Designing a minibinder against a glyoxalase-like domain protein

The surface covered by the binder was largely a patch of β-strands, rich in methionine, valine and tryptophan side chains and edged by loops and polar residues. It belonged to a glyoxalase-like domain containing protein from Bacillota. All structures and binding outcomes described here were computed, and none was measured.

Target sequence: MILVKQLTPNLMVNNVNETVNFYQNTLGFELVMSVPQEGIFNWAMVQWGQVSLMFQERENIIAEYPRLKDTPLGGGLTFYIKVDDVNSLYKKINQQVNIVFDLHNTFYGGTEFAIEDINGFILTFAGDNEANV

Starting binder, 68 residues: SPEEFPLETLPMGVVASAAIQLLDAWRANGRSIKSQVFPANEDQVIKAEVDDKGRVTVKLIRKEDAGQ

In silico complex, binder last:
């Protein structure tokens, strides 16, 4: 049996340092690693709980995967991120981010909101319906 | 101290794999495992370390130096 262990998206971005700053200082991710360790990053990894994301500078990743040269940033995918207290996350960050879909209850019993990051990637943060008491 | 080589000579997937594996071991063992060695290529290994906050640092070194 083949067991799949983990998926870690690697996002093409214009500026890795600025992207890390947004994810760390605005959203709440922690910088786990960067290359180089100091200065201008070509690549970085951030983590929050069980969620890891990577960012790679556009020209750097195109050198590895030339087919990406015509791919717009933020296009073609969105992220759905489960959190255990989506209401508290919303209250913490909503005035600091570009809200795409405001906090709302879903027909399938959840509560969620969506943001657009500084590169155009859409992130939906979702919690189970915990009753808004 | 072992000679360190530029990490930029490795695919970022290799570097990411080492960091993720160390972080998984660190969390699974009550944060007691703080260092691991991973293959990088024929002659070199990645020596990875994690601090108390979960920040990973790595060095690219010769295999012969990994036992120091």
């Amino acid at each position: 049996m083949i067991l799949v262990k983990q998926l870690t998206p690697n996002l093409m971005v214009n500026n890795v340092n600025e992207t890390v700053n947004f994810y760390q200082n605005t959203l709440g991710f922690e910088l786990v690693m960067s290359v180089p360790q100091e200065g201008i990053f070509n690549w970085a990894m951030v983590q929050w709980g069980q969620v890891s994301l990577m960012f790679q500078e556009r020209e750097n990743i195109i050198a590895e995967y030339p087919r990406l040269k015509d791919t717009p940033l933020g296009g073609g995918l969105t992220f759905y991120i489960k959190v255990d207290d989506v209401n508290s996350l919303y209250k913490k960050i909503n005035q600091q981010v570009n809200i795409v879909f405001d906090l709302h209850n879903t027909f399938y019993g959840g509560t969620e909101f969506a943001i657009e990051d500084i590169n155009g990637f859409i992130l939906t943060f979702a919690g189970d319906n915990e009753a808004n008491v | 101290s072992p000679e360190e080589f530029p990490l930029e000579t490795l695919p970022m997937g290799v570097v990411a794999s080492a960091a993720i594996q160390l972080l998984d071991a660190w969390r699974a063992n009550g944060r007691s495992i703080k260092s691991q060695v991973f293959p990088a290529n024929e002659d070199q290994v990645i020596k990875a370390e994690v601090d108390d906050k979960g920040r990973v640092t790595v060095k690219l070194i010769r295999k012969e130096d990994a036992g120091q």

At the start, the binder's first helix lay across this patch. Its Met12, Val15, Ala16, Ile20 and Leu23 rested on a surface formed by target Thr8, Val32, Met33, Trp43, Met45 and Met54, and its Arg27 hydrogen-bonded to target Gln47. The binder's third strand ran beside target residues 31 to 33, with a backbone hydrogen bond joining binder Val56 to target Val32. Leu7 and Glu8, in the loop before the helix, leaned on target Val35.

In each round, a script changed the best design so far, called the reference, and the variant was compared with it. All changes were in the binder.

Round 1. The binder received Gly13→Arg and Thr57→Ser, and its predicted binding was greatly enhanced. Gly13, near the start of the first helix, had made no steady contact. Arg13 lay against target Glu64 and formed a salt bridge and a backbone hydrogen bond with it, while binder Pro11 also settled against that glutamate. Position 57, in the third strand, only grazed target Gln37 before and after. The contacts pointed to the arginine as the likelier cause, although the changes were not tested separately. Both were carried into the new reference.

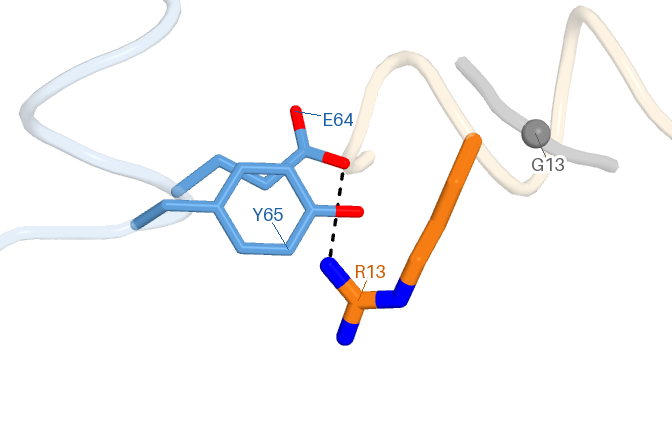
Gly13→Arg beside target Glu64 and Tyr65, with the old side chain in gray, the new one in orange and target residues in blue. The close-ups each come from a single predicted structure, whose polar contacts are dashed; only those that persist from model to model count as bonds in the text.

Round 2. The variant with Val15→Thr and Arg55→Gln was predicted to bind less strongly than the reference. In the helix, Val15 had packed against target Met33 and Trp43, whereas threonine, similar in shape but polar, only brushed Met33 and Val35. In the third strand, Gln55 lost the arginine's close fit against target Leu31 and Val32 and its hydrogen bond to the Val32 backbone. Binder Glu8 also left target Val35. Either change could have been responsible, and neither was kept.

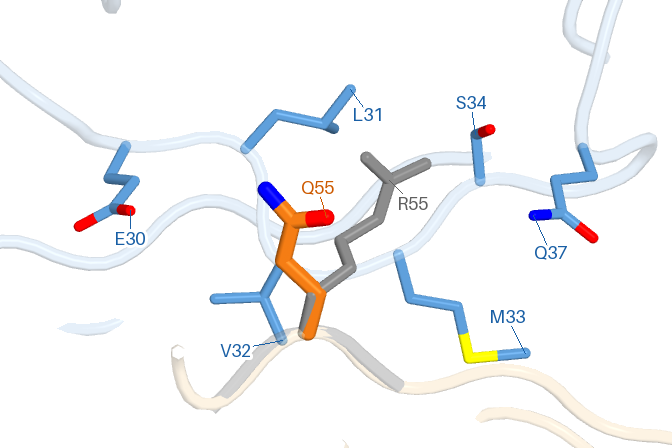
Arg55→Gln with target Leu31, Val32 and their neighbors.

Round 3. Met12→Leu made the modelled binder far less sticky toward the target. Leucine still touched target Val35, Trp43 and Gln56, but the backbone hydrogen bonds from binder positions 12 and 13 to target Glu64 disappeared, as did the packing of binder Glu8 and Pro11. A branched side chain may have fitted less well than the slender, flexible methionine, unseating the start of the helix. Met12 stayed.

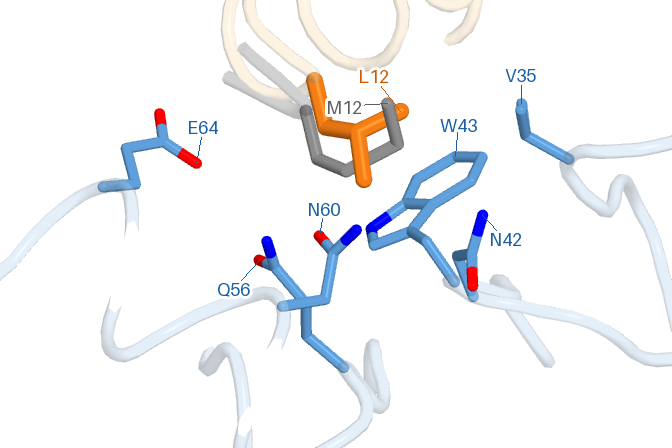
Met12→Leu among target Val35, Trp43, Gln56 and Glu64.

Round 4. With Arg27→Phe and Val58→Ile, computed binding was diminished. Phenylalanine, further along the helix, could not replace the arginine's hydrogen bond to target Gln47 and made only slight contact there. Ile58, in the third strand, packed against target Met33 as valine had. The lost hydrogen bond was the visible difference, but the pairing left the cause open. Both changes were dropped.

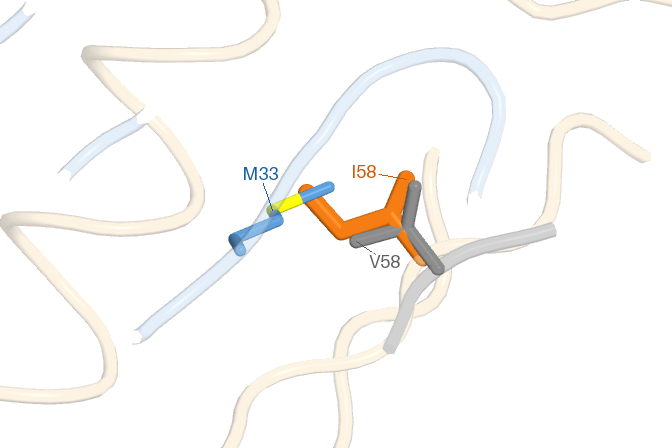
Val58→Ile next to target Met33.

Round 5. The Glu8→Leu variant was expected to bind about as strongly as the reference. This loop residue traded its contact with target Val35 for one with Asn42, and binder Val15 lost its packing against target Trp43. A hydrophobic side chain here apparently rearranged contacts without a net gain, so Glu8 was retained.

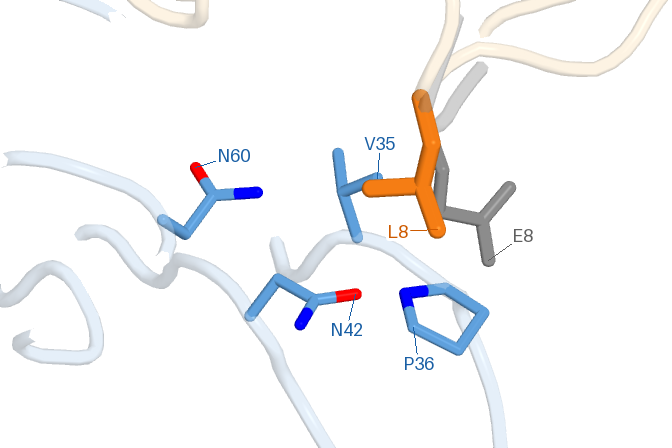
Glu8→Leu near target Val35, Pro36 and Asn42.

Round 6. Together, Glu8→Ile and Arg13→Leu left the binder less sticky in the prediction. Ile8 behaved like the leucine before it, moving to target Asn42 while binder Val15 came away from Trp43. Leu13 only skimmed target Glu64 and Tyr65, without the salt bridge or backbone hydrogen bond. Since the similar shift at position 8 had been harmless, an uncharged residue facing Glu64 was the likelier problem. The reference stood.

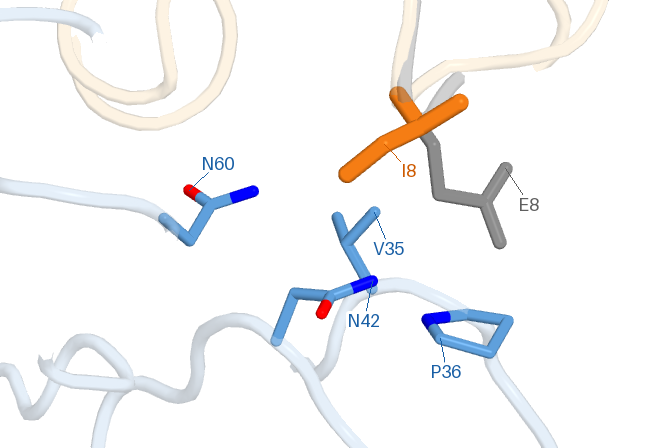
Glu8→Ile near target Val35, Pro36 and Asn42.

Round 7. The changes were Ala19→Glu and Asp24→Tyr, both in the helix, and predicted binding fell sharply. Glu19 pressed against target Met33 and Met45, which alanine had scarcely reached. Tyr24 lay against target Lys5, where aspartate had only grazed Gln6. Binder Ile20 gained target Met54 and binder Arg55 formed a salt bridge with target Glu30, but binder Val15 lost Met33 and Trp43, and binder Val56 lost its packing on Val32. Burying a carboxylate among methionines is usually costly, which made Glu19 the main suspect. Neither change survived.

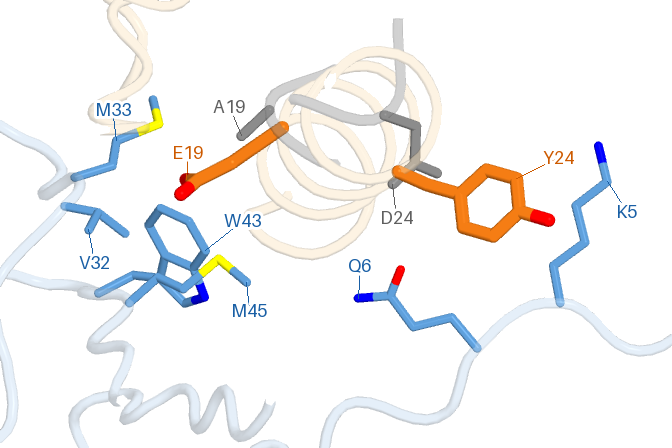
Ala19→Glu and Asp24→Tyr with target Lys5, Gln6, Met33 and Met45.

Round 8. The variant carrying Val15→Leu and Arg27→Gln seemed, by computation, to bind about as well as the reference. Leu15 moved from target Met33 and Trp43 to Val35, which binder Glu8 no longer contacted. Gln27 made only slight contact with target Gln47. Unless the changes offset each other, position 15 accepted a larger hydrophobic residue and the Arg27 hydrogen bond was dispensable, so its loss alone probably did not explain round 4. The reference was unchanged.

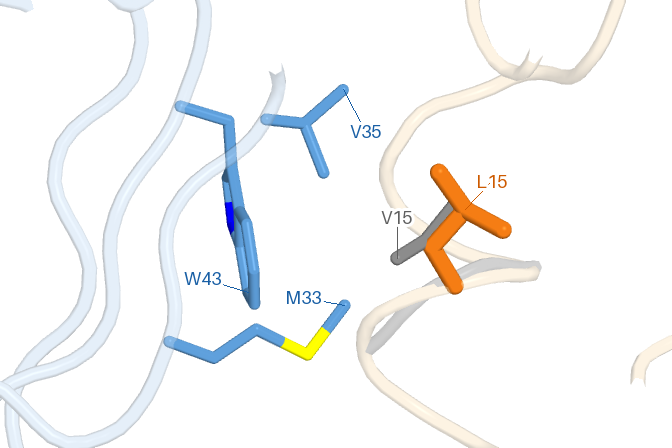
Val15→Leu with target Met33, Val35 and Trp43.

Round 9. Arg13→Lys left the modelled binder no more or less sticky. Lysine only brushed target Glu64 and Tyr65, keeping neither the salt bridge nor the backbone hydrogen bond. Its contacts thus resembled those of Leu13, yet it fared better than that variant. A positive charge near Glu64 may have mattered more than a precisely formed ion pair. Arg13 remained.

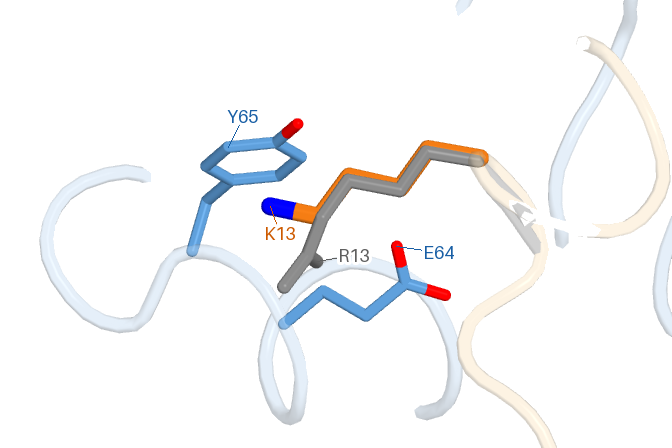
Arg13→Lys beside target Glu64 and Tyr65.

Round 10. With Arg55→Ala, predicted binding was preserved. Alanine gave up the packing against target Leu31 and Val32 and the hydrogen bond to the Val32 backbone, leaving just a light touch on Val32. Those contacts apparently contributed little, which shifted suspicion for round 2 toward the polar threonine at position 15. The change was not adopted.

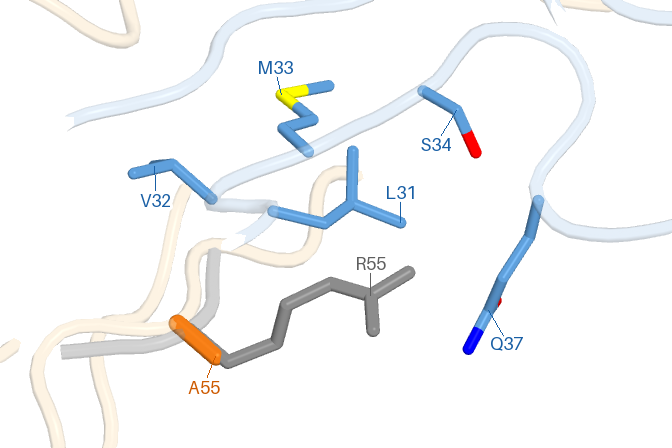
Arg55→Ala with target Leu31, Val32 and their neighbors.

Round 11. The Glu8→Trp variant was predicted to hold the target about as strongly as the reference. Despite its large ring, tryptophan left target Val35 and only grazed Asn42, and binder Val15 again lost Trp43. This loop position seemed to have no pocket that rewarded bulk, and Glu8 stayed.

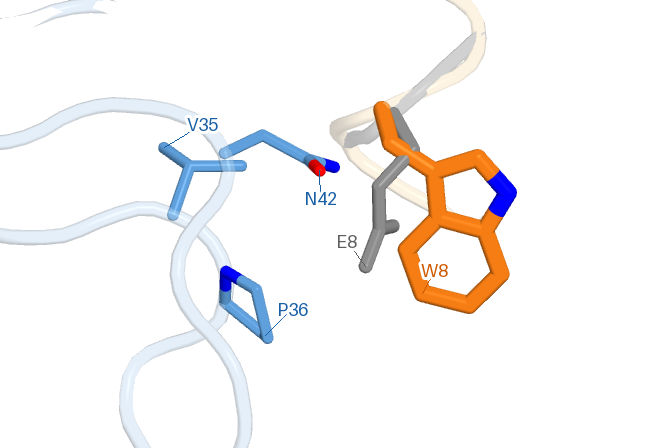
Glu8→Trp near target Val35, Pro36 and Asn42.

Round 12. Combining Glu8→Ile with Asp24→Tyr made no appreciable difference to computed stickiness. Ile8 lightly touched target Val35, Pro36 and Asn42. Tyr24 again lay against target Lys5, and binder Ile20 again gained Met54. Each change had appeared earlier in a variant that fared worse, so their tolerance here strengthened the case against their former partners, Leu13 and Glu19. Neither was carried forward.

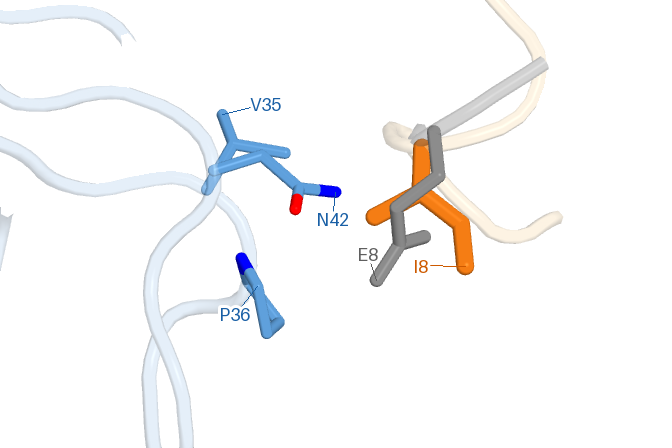
Glu8→Ile with target Val35, Pro36 and Asn42.

Round 13. The change was Arg13→Glu, and predicted binding was diminished. Glu13 hydrogen-bonded to target Tyr65 but lost the arginine's interactions with Glu64, and binder Pro11 withdrew from Glu64 too. Repulsion between the carboxylates was a plausible reason. With arginine and lysine faring better than glutamate or the leucine variant, this position appeared to prefer positive charge. Arg13 was kept.

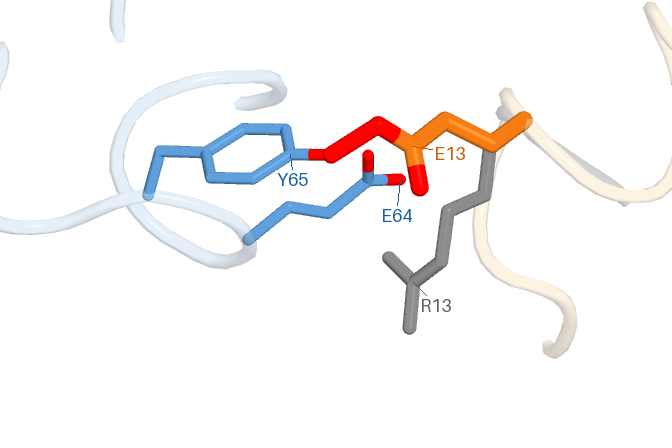
Arg13→Glu beside target Glu64 and Tyr65.

Round 14. The Ala19→Val variant was expected to bind more strongly than the reference. Alanine had hardly reached target Met33 and Met45, whereas valine packed against Met45. Its extra methyl groups probably filled spare room between the helix and the target's strands. Glutamate had also reached this surface, so the benefit seemed to depend on filling the space with something nonpolar. This variant became the reference.

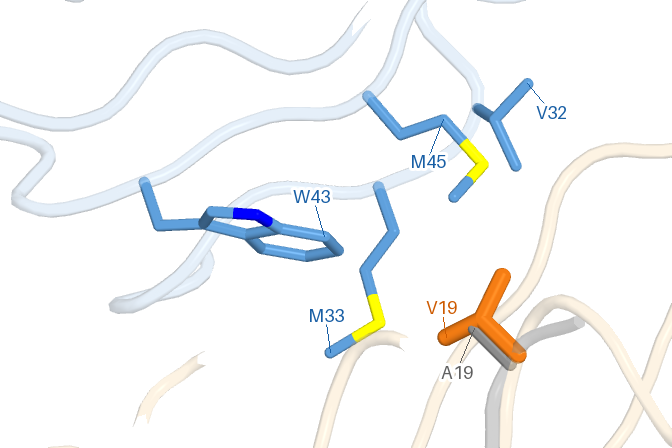
Ala19→Val among target Val32, Met33, Trp43 and Met45.

Round 15. Lys53→Ser left the binder about equally sticky in the prediction. Neither residue at this loop position made steady contact with the target. Nearby, binder Arg55 packed more consistently against target Leu31 and Val32, with no evident benefit, in keeping with round 10. Lys53 was retained.

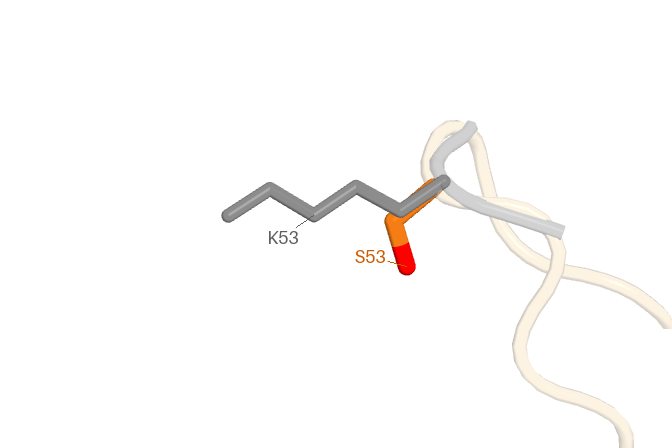
Lys53→Ser, with no target residue close enough to be drawn.

Round 16. With Leu7→Phe and Met12→Trp, predicted binding was greatly diminished, and the binder could not be placed on the target with confidence. In the reference, Leu7 had rested on target Val35, while Met12 fitted against Val35, Trp43 and Gln56 and made a backbone hydrogen bond to Glu64. No reliable new contacts could be read. Given position 12's sensitivity to leucine, tryptophan may have been too bulky, but Phe7 could also have contributed. Both were discarded.

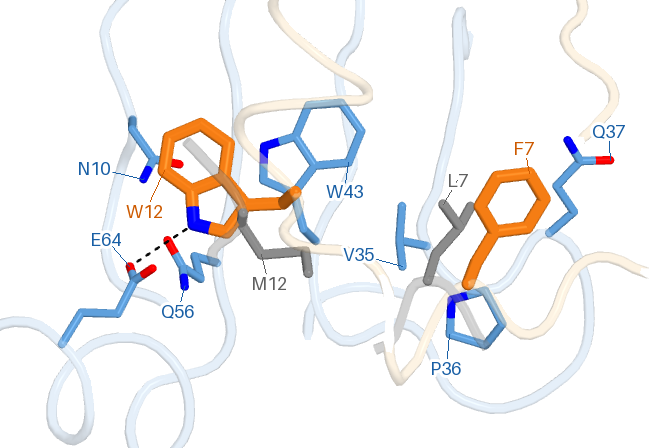
Leu7→Phe and Met12→Trp with target Val35, Trp43, Gln56 and Glu64.

Round 17. The Pro11→Met variant appeared in the model to bind about as strongly as the reference. Just before the helix, methionine packed against target Glu64 as proline had, while binder Glu8 slipped off target Val35. The proline ring did not seem essential, but the longer side chain found no new partner. Pro11 stayed.

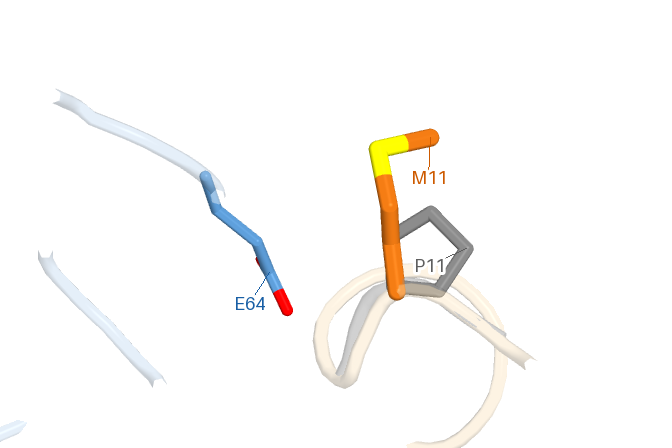
Pro11→Met next to target Glu64.

Round 18. Val58→Met made the modelled binder stickier toward the target. Met58 kept the packing against target Met33 and added a backbone hydrogen bond to Gln37. Elsewhere, binder Val19 gained Met33, Val15 shifted from Met33 to Val35, Arg55 gained Leu31, and Ile20 left Thr8. Unlike valine and isoleucine, which branch close to the backbone, flexible methionine may have let the strand and helix settle better around Met33. The change was kept.

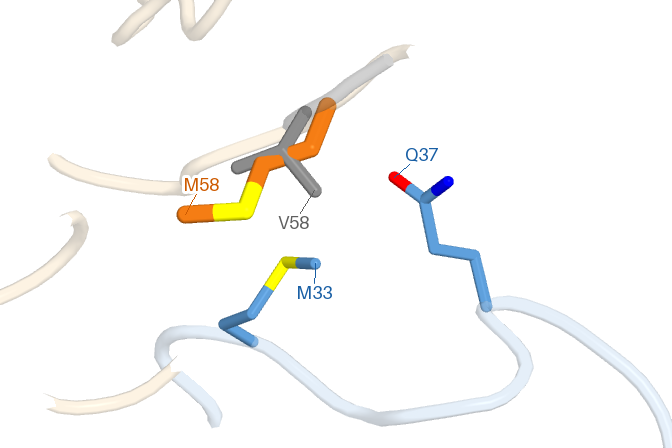
Val58→Met with target Met33 and Gln37.

That variant was the best design overall, carrying Gly13→Arg, Ala19→Val, Thr57→Ser and Val58→Met. It had a confidently modelled interface and was predicted to bind far better than the starting binder.

Final binder: SPEEFPLETLPMRVVASAVIQLLDAWRANGRSIKSQVFPANEDQVIKAEVDDKGRVSMKLIRKEDAGQ

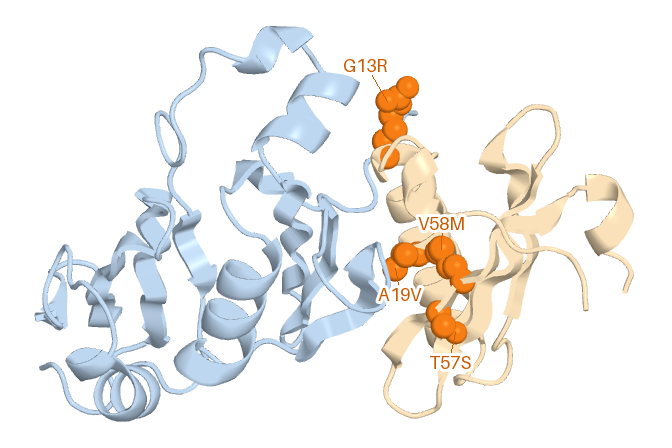
The whole final complex, with the target in pale blue, the binder in pale orange and the side chains that differ from the start as orange spheres.

For this target, the predictions favored a nonpolar helix face over target Met33, Val35, Trp43, Met45 and Met54, supplied by binder positions 12, 15, 16, 19 and 20. Methionine was the best residue tried at 12, valine or leucine suited 15, and valine improved on alanine at 19. Beside this core, they favored a positive residue at 13, facing target Glu64, and methionine at 58, against target Met33. The backbone pairing of binder Val56 with target Val32 was present in both the starting and final designs, although that position, like 16 and 20, was never varied. Binder positions 8, 11, 24, 53 and 55 appeared permissive, and 27 accepted glutamine in a paired change.

The predictions argued most directly against leucine at 12 and a negative charge at 13. Evidence from paired changes also cautioned against a bulky ring at 12, a hydrophobic residue at 13, a polar one at 15, a carboxylate at 19, and the combination of Phe27 with Ile58.